The target is an ester cyclase from unclassified Betaproteobacteria.

Target sequence: MSAEENKALVQRLYDEGLNRRDAAAAAAFYTPDAKNHGRTVGRAGMQKVFEGLFSAFPDFHYRIEEATAAGDRVVCKVTMTGTHLGRPTLPEVFSGMLAGVAPTGKAVRVLHFHSFRVSGGQISEHAAVRDDLGMMFQLGLVPRP

Starting binder sequence: MRVELTVRPVGLVPVRNDDGERYLRVFVVDVRAFEGDGVRPLERLFNVDPFEPDEPDSDVAAIVAEEIAEVLEEA

Computed backbone of the complex, before any changes:
Amino acid sequence: MSAEENKALVQRLYDEGLNRRDAAAAAAFYTPDAKNHGRTVGRAGMQKVFEGLFSAFPDFHYRIEEATAAGDRVVCKVTMTGTHLGRPTLPEVFSGMLAGVAPTGKAVRVLHFHSFRVSGGQISEHAAVRDDLGMMFQLGLVPRP
Amino acid sequence: MRVELTVRPVGLVPVRNDDGERYLRVFVVDVRAFEGDGVRPLERLFNVDPFEPDEPDSDVAAIVAEEIAEVLEEA
């Protein structure tokens, strides 16, 4: 697929899956053996990741600030927003840093960069860097300096 | 477009969950992009990973950041 087609695929992941908080629809964009942060979790594992995210933030949203494609890779600079209203119950490998953390009721606005590799019209690899500490400050989980 | 990206560890931060207090390893990621004669504002993220005292240093954030920079430069 072309770089433009790969970018469009990732846009659809956001529009049709993630921003609708539909974990199964989002996971369907991934290969059966997809890697997340270098670990093979598969399509089923990605669905669990998304379920955890939407459990923690039922109003979860990503705004794509910028999308860049080169070869088989796409990078998105995004603003993540949400209100911390739930407690994810799945293990940390799926639920991330908020696994087992009591909901704070606070809203967040957080900068992320997401990287995707596309193979055969599906996402085979995903990873990200996130302003996780900024999120923790906004949630009141760590003292502001 | 030219992109300068750096990643370095900066410390640990505690978080409390159902199992008590645990620590996360914090990395600062700086992204600076150059277009023509201009420089975009510095974008700084403080990414966290689980901290395991007896495990080797994680380089996942550095690998991901480098991949991001490569894509941004190639485009």
């Amino acid at each position: 697929m072309s770089a433009e087609e790969n970018k469009a695929l990732v846009q659809r992941l956001y529009d049709e899956g993630l921003n609708r908080r539909d974990a199964a629809a989002a996971a369907a964009f991934y290969t059966p053996d997809a890697k997340n942060h270098g670990r093979t979790v598969g399509r089923a594992g990605m669905q669990k990741v998304f379920e955890g995210l939407f459990s923690a933030f039922p109003d979860f949203h990503y705004r794509i600030e910028e999308a860049t494609a080169a070869g088989d890779r796409v990078v998105c600079k995004v603003t993540m927003t949400g209100t911390h209203l739930g407690r994810p119950t799945l293990p940390e490998v799926f639920s991330g840093m908020l696994a087992g953390v009591a909901p704070t009721g606070k809203a967040v606005r957080v900068l992320h960069f997401h990287s995707f590799r596309v193979s055969g019209g599906q996402i085979s690899e995903h990873a990200a860097v996130r302003d996780d500490l900024g999120m923790m400050f906004q949630l009141g989980l760590v003292p502001r300096p | 477009m030219r992109v300068e990206l750096t990643v370095r560890p900066v410390g640990l931060v505690p978080v409390r969950n159902d199992d008590g207090e645990r620590y996360l390893r914090v990395f600062v990621v700086d992204v600076r992009a150059f277009e023509g004669d201009g420089v975009r504002p510095l974008e700084r993220l403080f990414n966290v990973d689980p901290f395991e005292p007896d495990e080797p240093d994680s380089d996942v954030a550095a690998i991901v950041a480098e991949e991001i920079a490569e894509v941004l430069e190639e485009a």

All structures and outcomes described here are model predictions, and none has been tested by experiment.

## Variant 1: P56L

The binder's P56 lies in a loop and makes no lasting contact with the target. When P56L is introduced, the predicted complex is far weaker, and the binder has no reliable placement. Contacts do not explain this, but proline restricts the backbone and may hold the loop in shape.

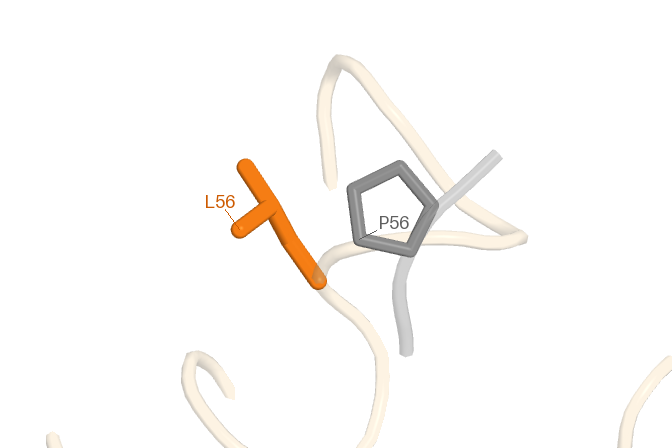
P56L is overlaid on the earlier pose, old side chain gray and new orange, with no target residue (blue in these close-ups) near enough to draw. These views use one predicted model apiece and draw its polar contacts as dashes; the text follows the consensus of the predictions, so the two can differ.

## Variant 2: L45E+N47Q+V48L

In the binder's third strand, L45 rests against the target's L111, F113 and V129 to D131. N47 touches target V129 and hydrogen-bonds to R130, and V48 bonds through its backbone to target D132. Set against the starting design, L45E+N47Q+V48L is a far weaker predicted binder. No dependable pose emerges. Burying glutamate among hydrophobic side chains is a plausible cause, though the mutations cannot be separated.

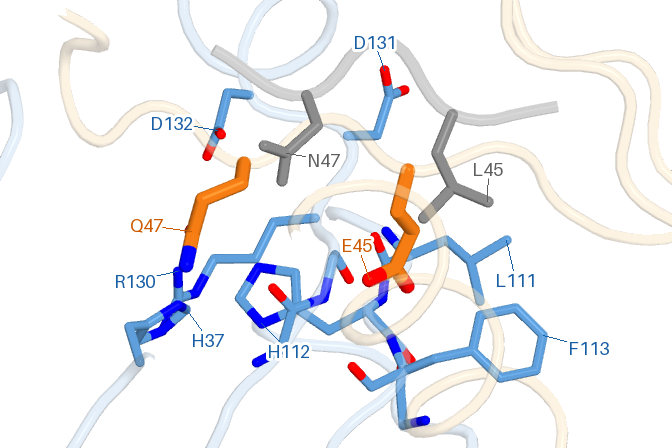
L45E and N47Q are overlaid on the earlier pose, near target L111, F113 and V129 to D132.

## Variant 3: N47L+A75F

N47 hydrogen-bonds to the target's R130 backbone, while the binder's terminal A75 grazes target T68 to A70. N47L+A75F is expected to weaken binding greatly. The model again finds no convincing placement. Leucine may fit the strand poorly, or phenylalanine may crowd the end of the interface.

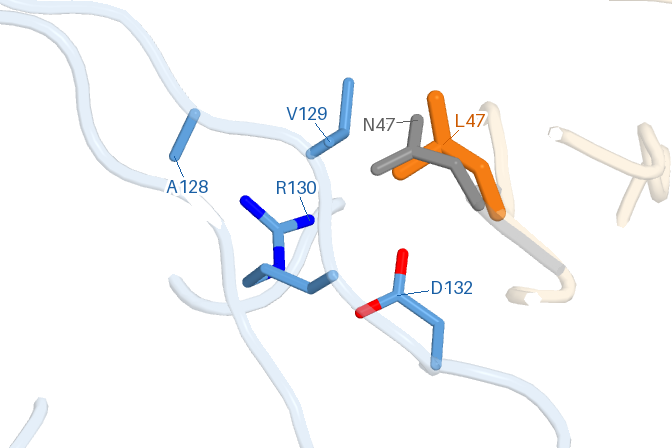
N47L is shown with target A128, V129, R130 and D132.

## Variant 4: L24F+E43S+V60D

L24, in the second strand, contacts the target's M97 and M136. E43, in the third, forms a salt bridge with target K77 and touches L111, and the helix residue V60 brushes target H37. The L24F+E43S+V60D variant's predicted grip is tighter than before, making it the best design so far.

F24 keeps the methionine contacts and reaches target G96, S43 meets target F113, and D60 has no stable partner. An aromatic ring against flexible methionines may outweigh the lost salt bridge, but no mutation can be credited alone.

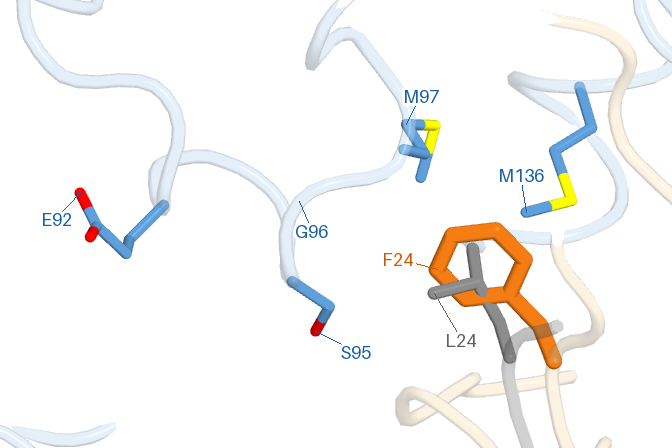
L24F is shown with target S95, G96, M97 and M136.

## Variant 5: R22S+L45N

The binder's R22 hydrogen-bonds to the backbone of target G96, and L45 covers the patch around target L111 and F113. With R22S+L45N installed, the binder is predicted to be far inferior. S22 loses its bond. N45 bonds to the target's V129 backbone but leaves L111 and F113, probably a poor trade for hydrophobic packing.

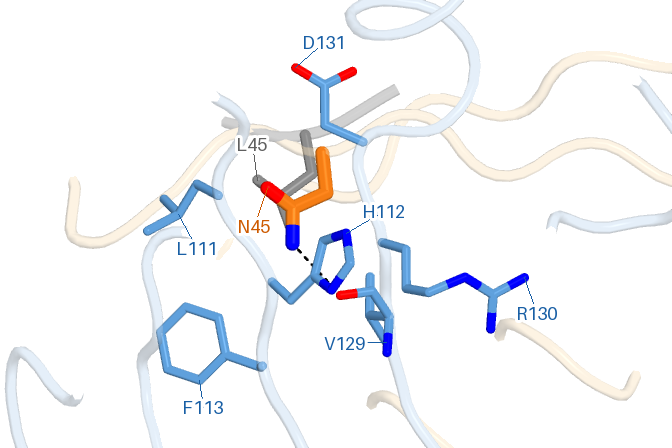
L45N is shown with target L111, F113 and V129 to D131.

## Variant 6: D18W+L42T+E74D

The binder's loop residue D18 pairs with target R87 and bonds backbone to backbone with G100. L42 and E74 only skim target K77 and A70, respectively. When D18W+L42T+E74D is introduced, the modelled complex is weaker. W18 keeps the backbone bond but cannot form the salt bridge, the likeliest cost. T42 loses its light contact, and D74 retains its own.

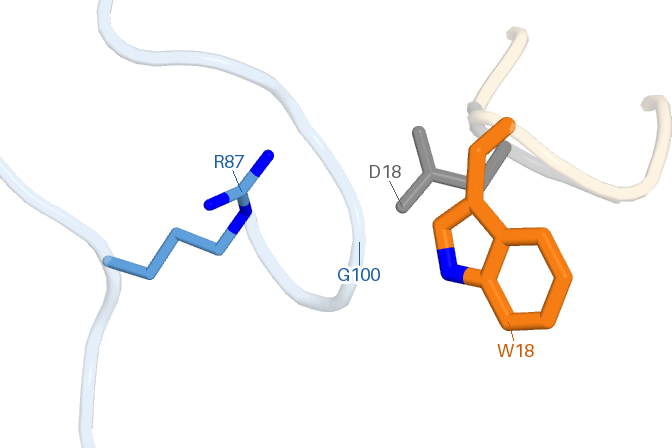
D18W is shown with target R87 and G100.

## Variant 7: P41L+F46H

Both positions lie in the third strand. P41 has no regular target partner, whereas F46 leans on target L133 and bonds through its backbone to D131, D132 and L133. Set against the best design so far, P41L+F46H is a stronger predicted binder, and it is carried forward.

Contacts at both positions are unchanged, although the binder's N17 gains a bond to the target's A99 backbone. Removing proline may regularize the strand, or histidine may better suit the acidic surroundings.

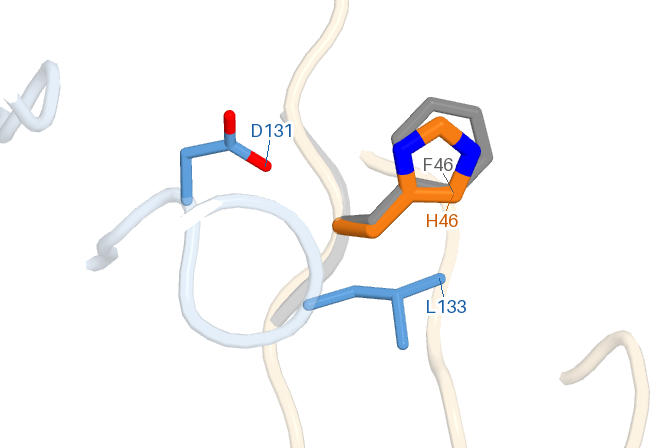
F46H is shown with target D131 and L133.

## Variant 8: E74A

E74, near the end of the binder's helix, lightly touches target A70. E74A is expected to leave binding about as it is, and it is not retained. Alanine makes the same glancing contact, suggesting that the glutamate contributes little.

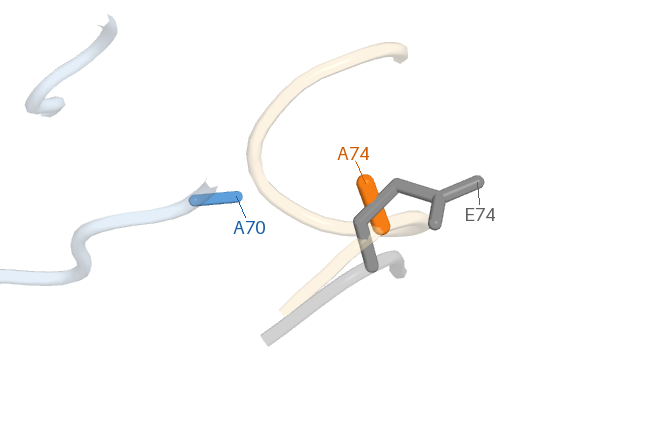
E74A is shown with target A70.

## Variant 9: L45M+N47E+V71N

L45 fills its hydrophobic patch, N47 now hydrogen-bonds to target R130 and D132, and the helix residue V71 sits against target T68, R73 and V75. The L45M+N47E+V71N variant's computed grip is far looser than before.

M45 preserves leucine's contacts. E47, however, gives up the hydrogen bonds and brings negative charge beside target D132, while polar N71 loses T68. Repulsion and poorer helix packing probably both contribute.

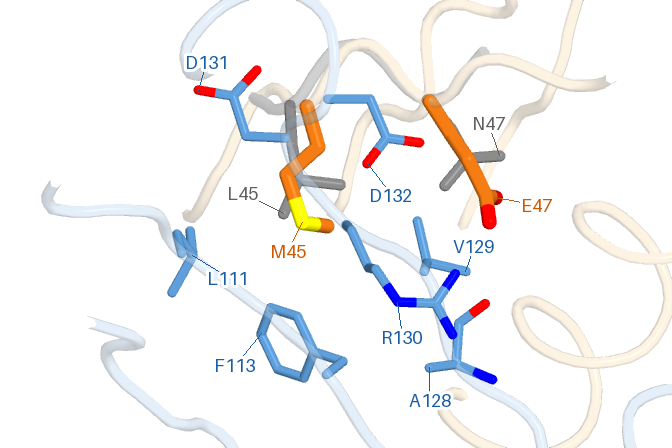
L45M and N47E are shown with target L111, F113 and V129 to D132.

## Variant 10: N47V

This mutation removes the asparagine that bonds to the target's D132 and R130 backbone. With N47V installed, the binder is predicted to be superior, and it becomes the best design so far.

V47 lies against target V129. Valine is compact and branches close to the backbone, which favors strands and may be worth more than the lost bonds. Hydrophobicity alone may not suffice, since leucine here fared badly, albeit alongside A75F.

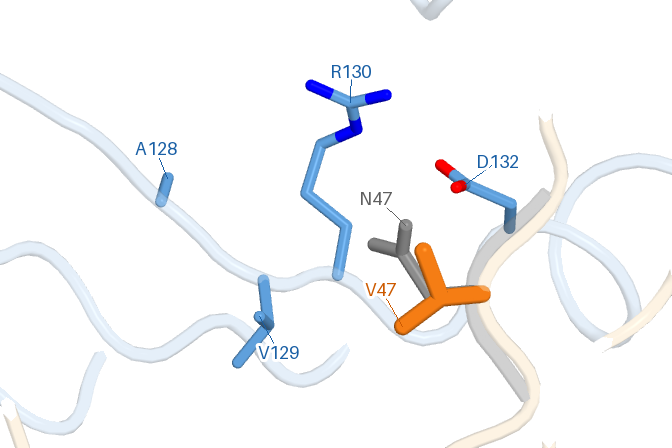
N47V is shown with target A128, V129, R130 and D132.

## Variant 11: N17A+D54T+E55R

The binder's N17 bonds to the target's A99 backbone and touches G100, while D54 and E55 lie in a loop without steady target contacts. When N17A+D54T+E55R is introduced, the predicted complex is weaker. A17 still touches G100 but loses the bond, and T54 and R55 find no partners. Either that loss or the loop's altered charge could be responsible.

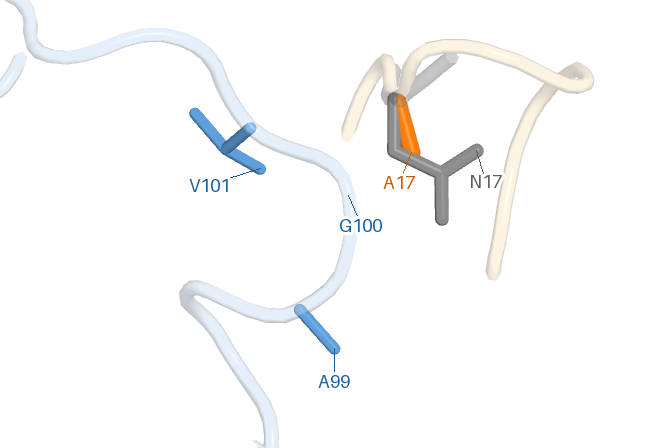
N17A is shown with target A99, G100 and V101.

## Variant 12: N17S+H46D+V48A

N17 holds the target loop at A99 and G100, and H46 pairs with target D131 to L133. V48 contacts target D132 and M136 and bonds through its backbone to S95 and D132. Set against the best design so far, N17S+H46D+V48A is a far weaker predicted binder.

S17 only grazes the loop, and D46 places like charge beside target D131. A48 keeps valine's partners with less bulk. These costs may add up.

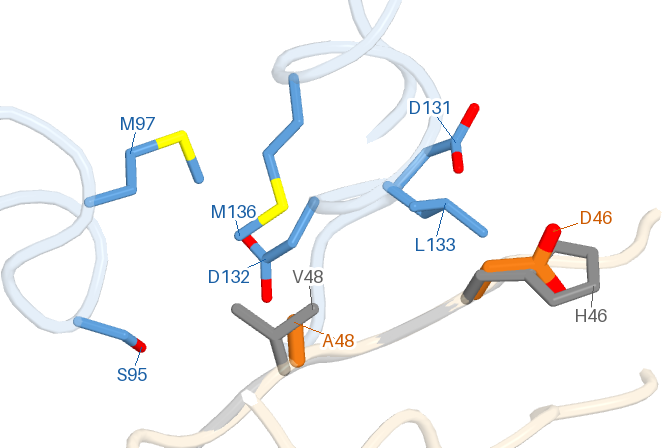
H46D and V48A are shown with target S95, M97, D131 to L133 and M136.

## Variant 13: H46D

Here only H46, which runs alongside target D131 to L133, is replaced. H46D is expected to weaken binding. The backbone bonds and L133 contact survive, so repulsion from target D131 is the likely cause. The loss is smaller than in the previous variant, implying that N17S, V48A or both added to it there.

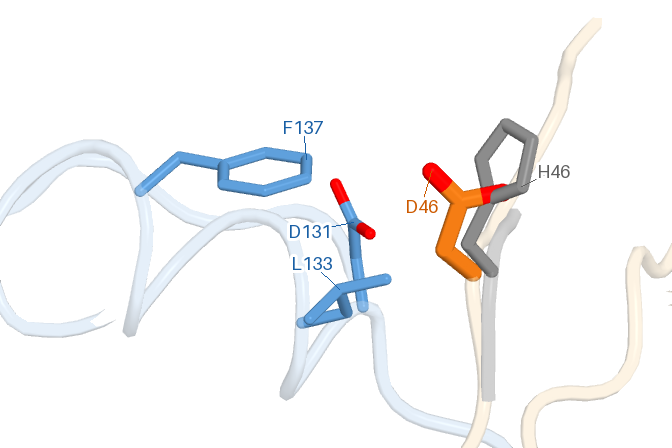
H46D is shown with target D131, L133 and F137.

## Variant 14: L45Q+D60Q+V64F

L45 covers target L111 and F113. In the binder's helix, D60 now hydrogen-bonds to target H37, and V64 lies across target A127 to V129. The L45Q+D60Q+V64F variant's modelled grip is far looser than before.

Q45 bonds to the target's L111 backbone but loses F113 and R130. Q60 merely brushes H37, and F64 meets H37 and A127 while leaving A128 and V129. A polar group at 45 and excess bulk at 64 may both disrupt close packing.

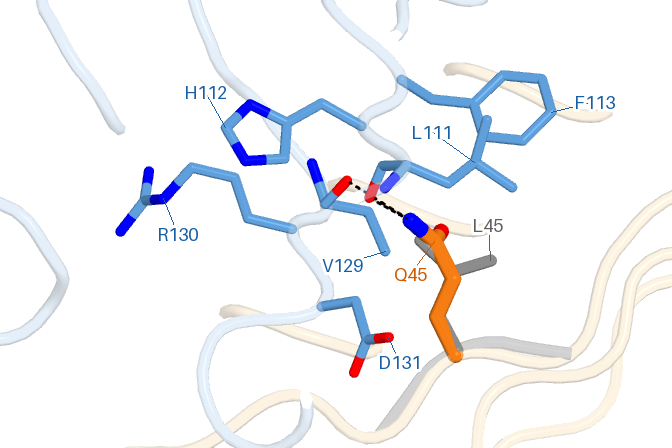
L45Q is shown with target L111, F113 and V129 to D131.

## Variant 15: R40I+E52G+E55R

The binder's strand residue R40 and loop residues E52 and E55 have no persistent target contacts. With R40I+E52G+E55R installed, the binder is predicted to be far inferior. R55 approaches the like-charged target R39, and the binder's F24 loses target M136. Repulsion and a more flexible, glycine-containing loop may unsettle the pose.

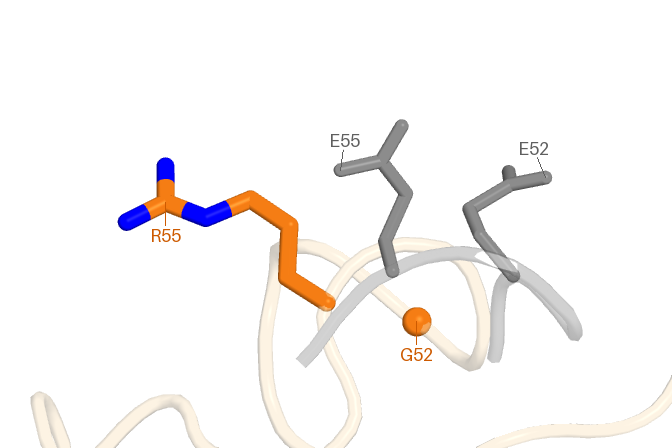
E55R and E52G are shown, with no target residue near enough to draw.

## Variant 16: E55R

The loop glutamate, which has no steady target partner, is now replaced alone. When E55R is introduced, the computed complex is weaker. R55 has no partner either, but the bond from binder D60 to target H37 disappears. The effect seems indirect, and it could account for much of the loss in variant 11.

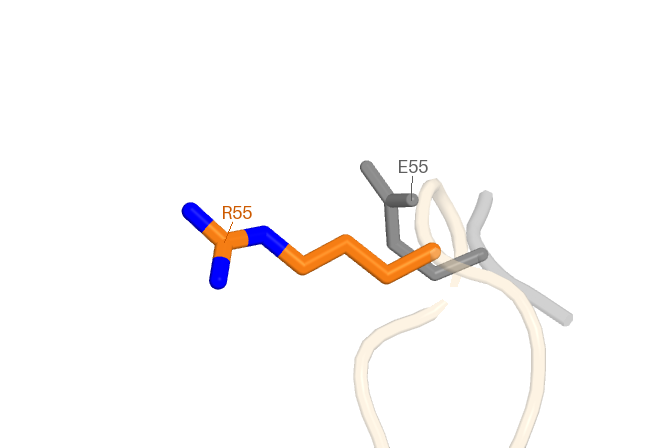
E55R is shown, with no target residue within drawing range.

## Variant 17: V39L+H46D+V64A

V39, in the binder's third strand, has no lasting target contact. H46 adjoins target D131, and V64 covers target A127 to V129. Set against the best design so far, V39L+H46D+V64A is a weaker predicted binder.

L39 gains no partner, D46 again sits by target D131, and A64 only skims the surface valine covered. H46D alone gives a similar result, so the cost of the smaller alanine remains uncertain.

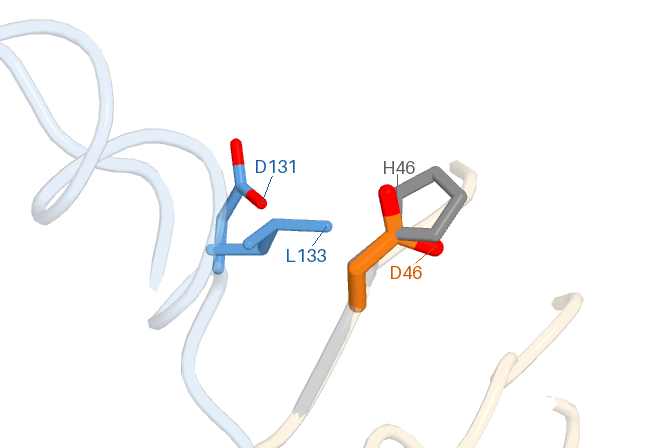
H46D is shown with target D131 and L133.

## Variant 18: V39L+E55R

Neither V39 nor E55 of the binder consistently touches the target. V39L+E55R is expected to weaken binding. The new side chains also lack partners, and binder D60 again loses its bond to target H37. This resembles E55R alone, so V39L has no evident effect.

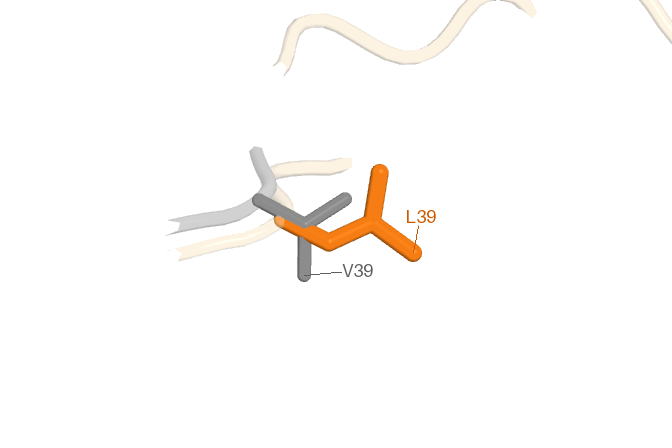
V39L is shown, with no target residue near enough to draw.

## What the target favors

The best design overall is variant 10, which carries L24F+P41L+E43S+F46H+N47V+V60D and is predicted to bind far better than the start, with a confidently modelled interface.

Final binder sequence: MRVELTVRPVGLVPVRNDDGERYFRVFVVDVRAFEGDGVRLLSRLHVVDPFEPDEPDSDDAAIVAEEIAEVLEEA

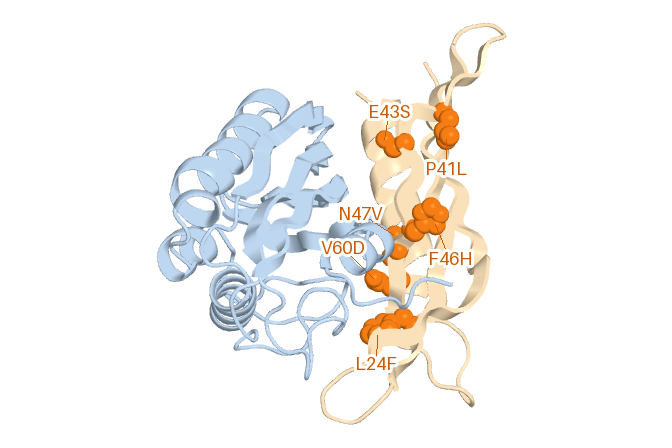
The final complex has the target in pale blue, the binder in pale orange and side chains that differ from the start as orange spheres.

The predictions favor a binder strand that pairs with the backbone of target D131 to L133, with leucine at 45 against target L111 and F113 and valine at 47 against V129. Binder position 46 suits a ring beside target L133, and V48 reaches M136.

Around this strand, the favored design sets F24 against the target's methionines and lays a hydrophobic helix face, V64, I68, V71 and L72, across the target's strands. Binder N17, D18, R22 and D60 supply polar links to target A99, R87, G96 and H37, respectively, though their individual worth is not isolated.

The predictions disfavor acidic side chains near target D131 and D132, and every variant with a polar side chain at 45 fares badly, though always alongside other mutations. They also favor keeping binder E55 and P56, even though neither steadily touches the target.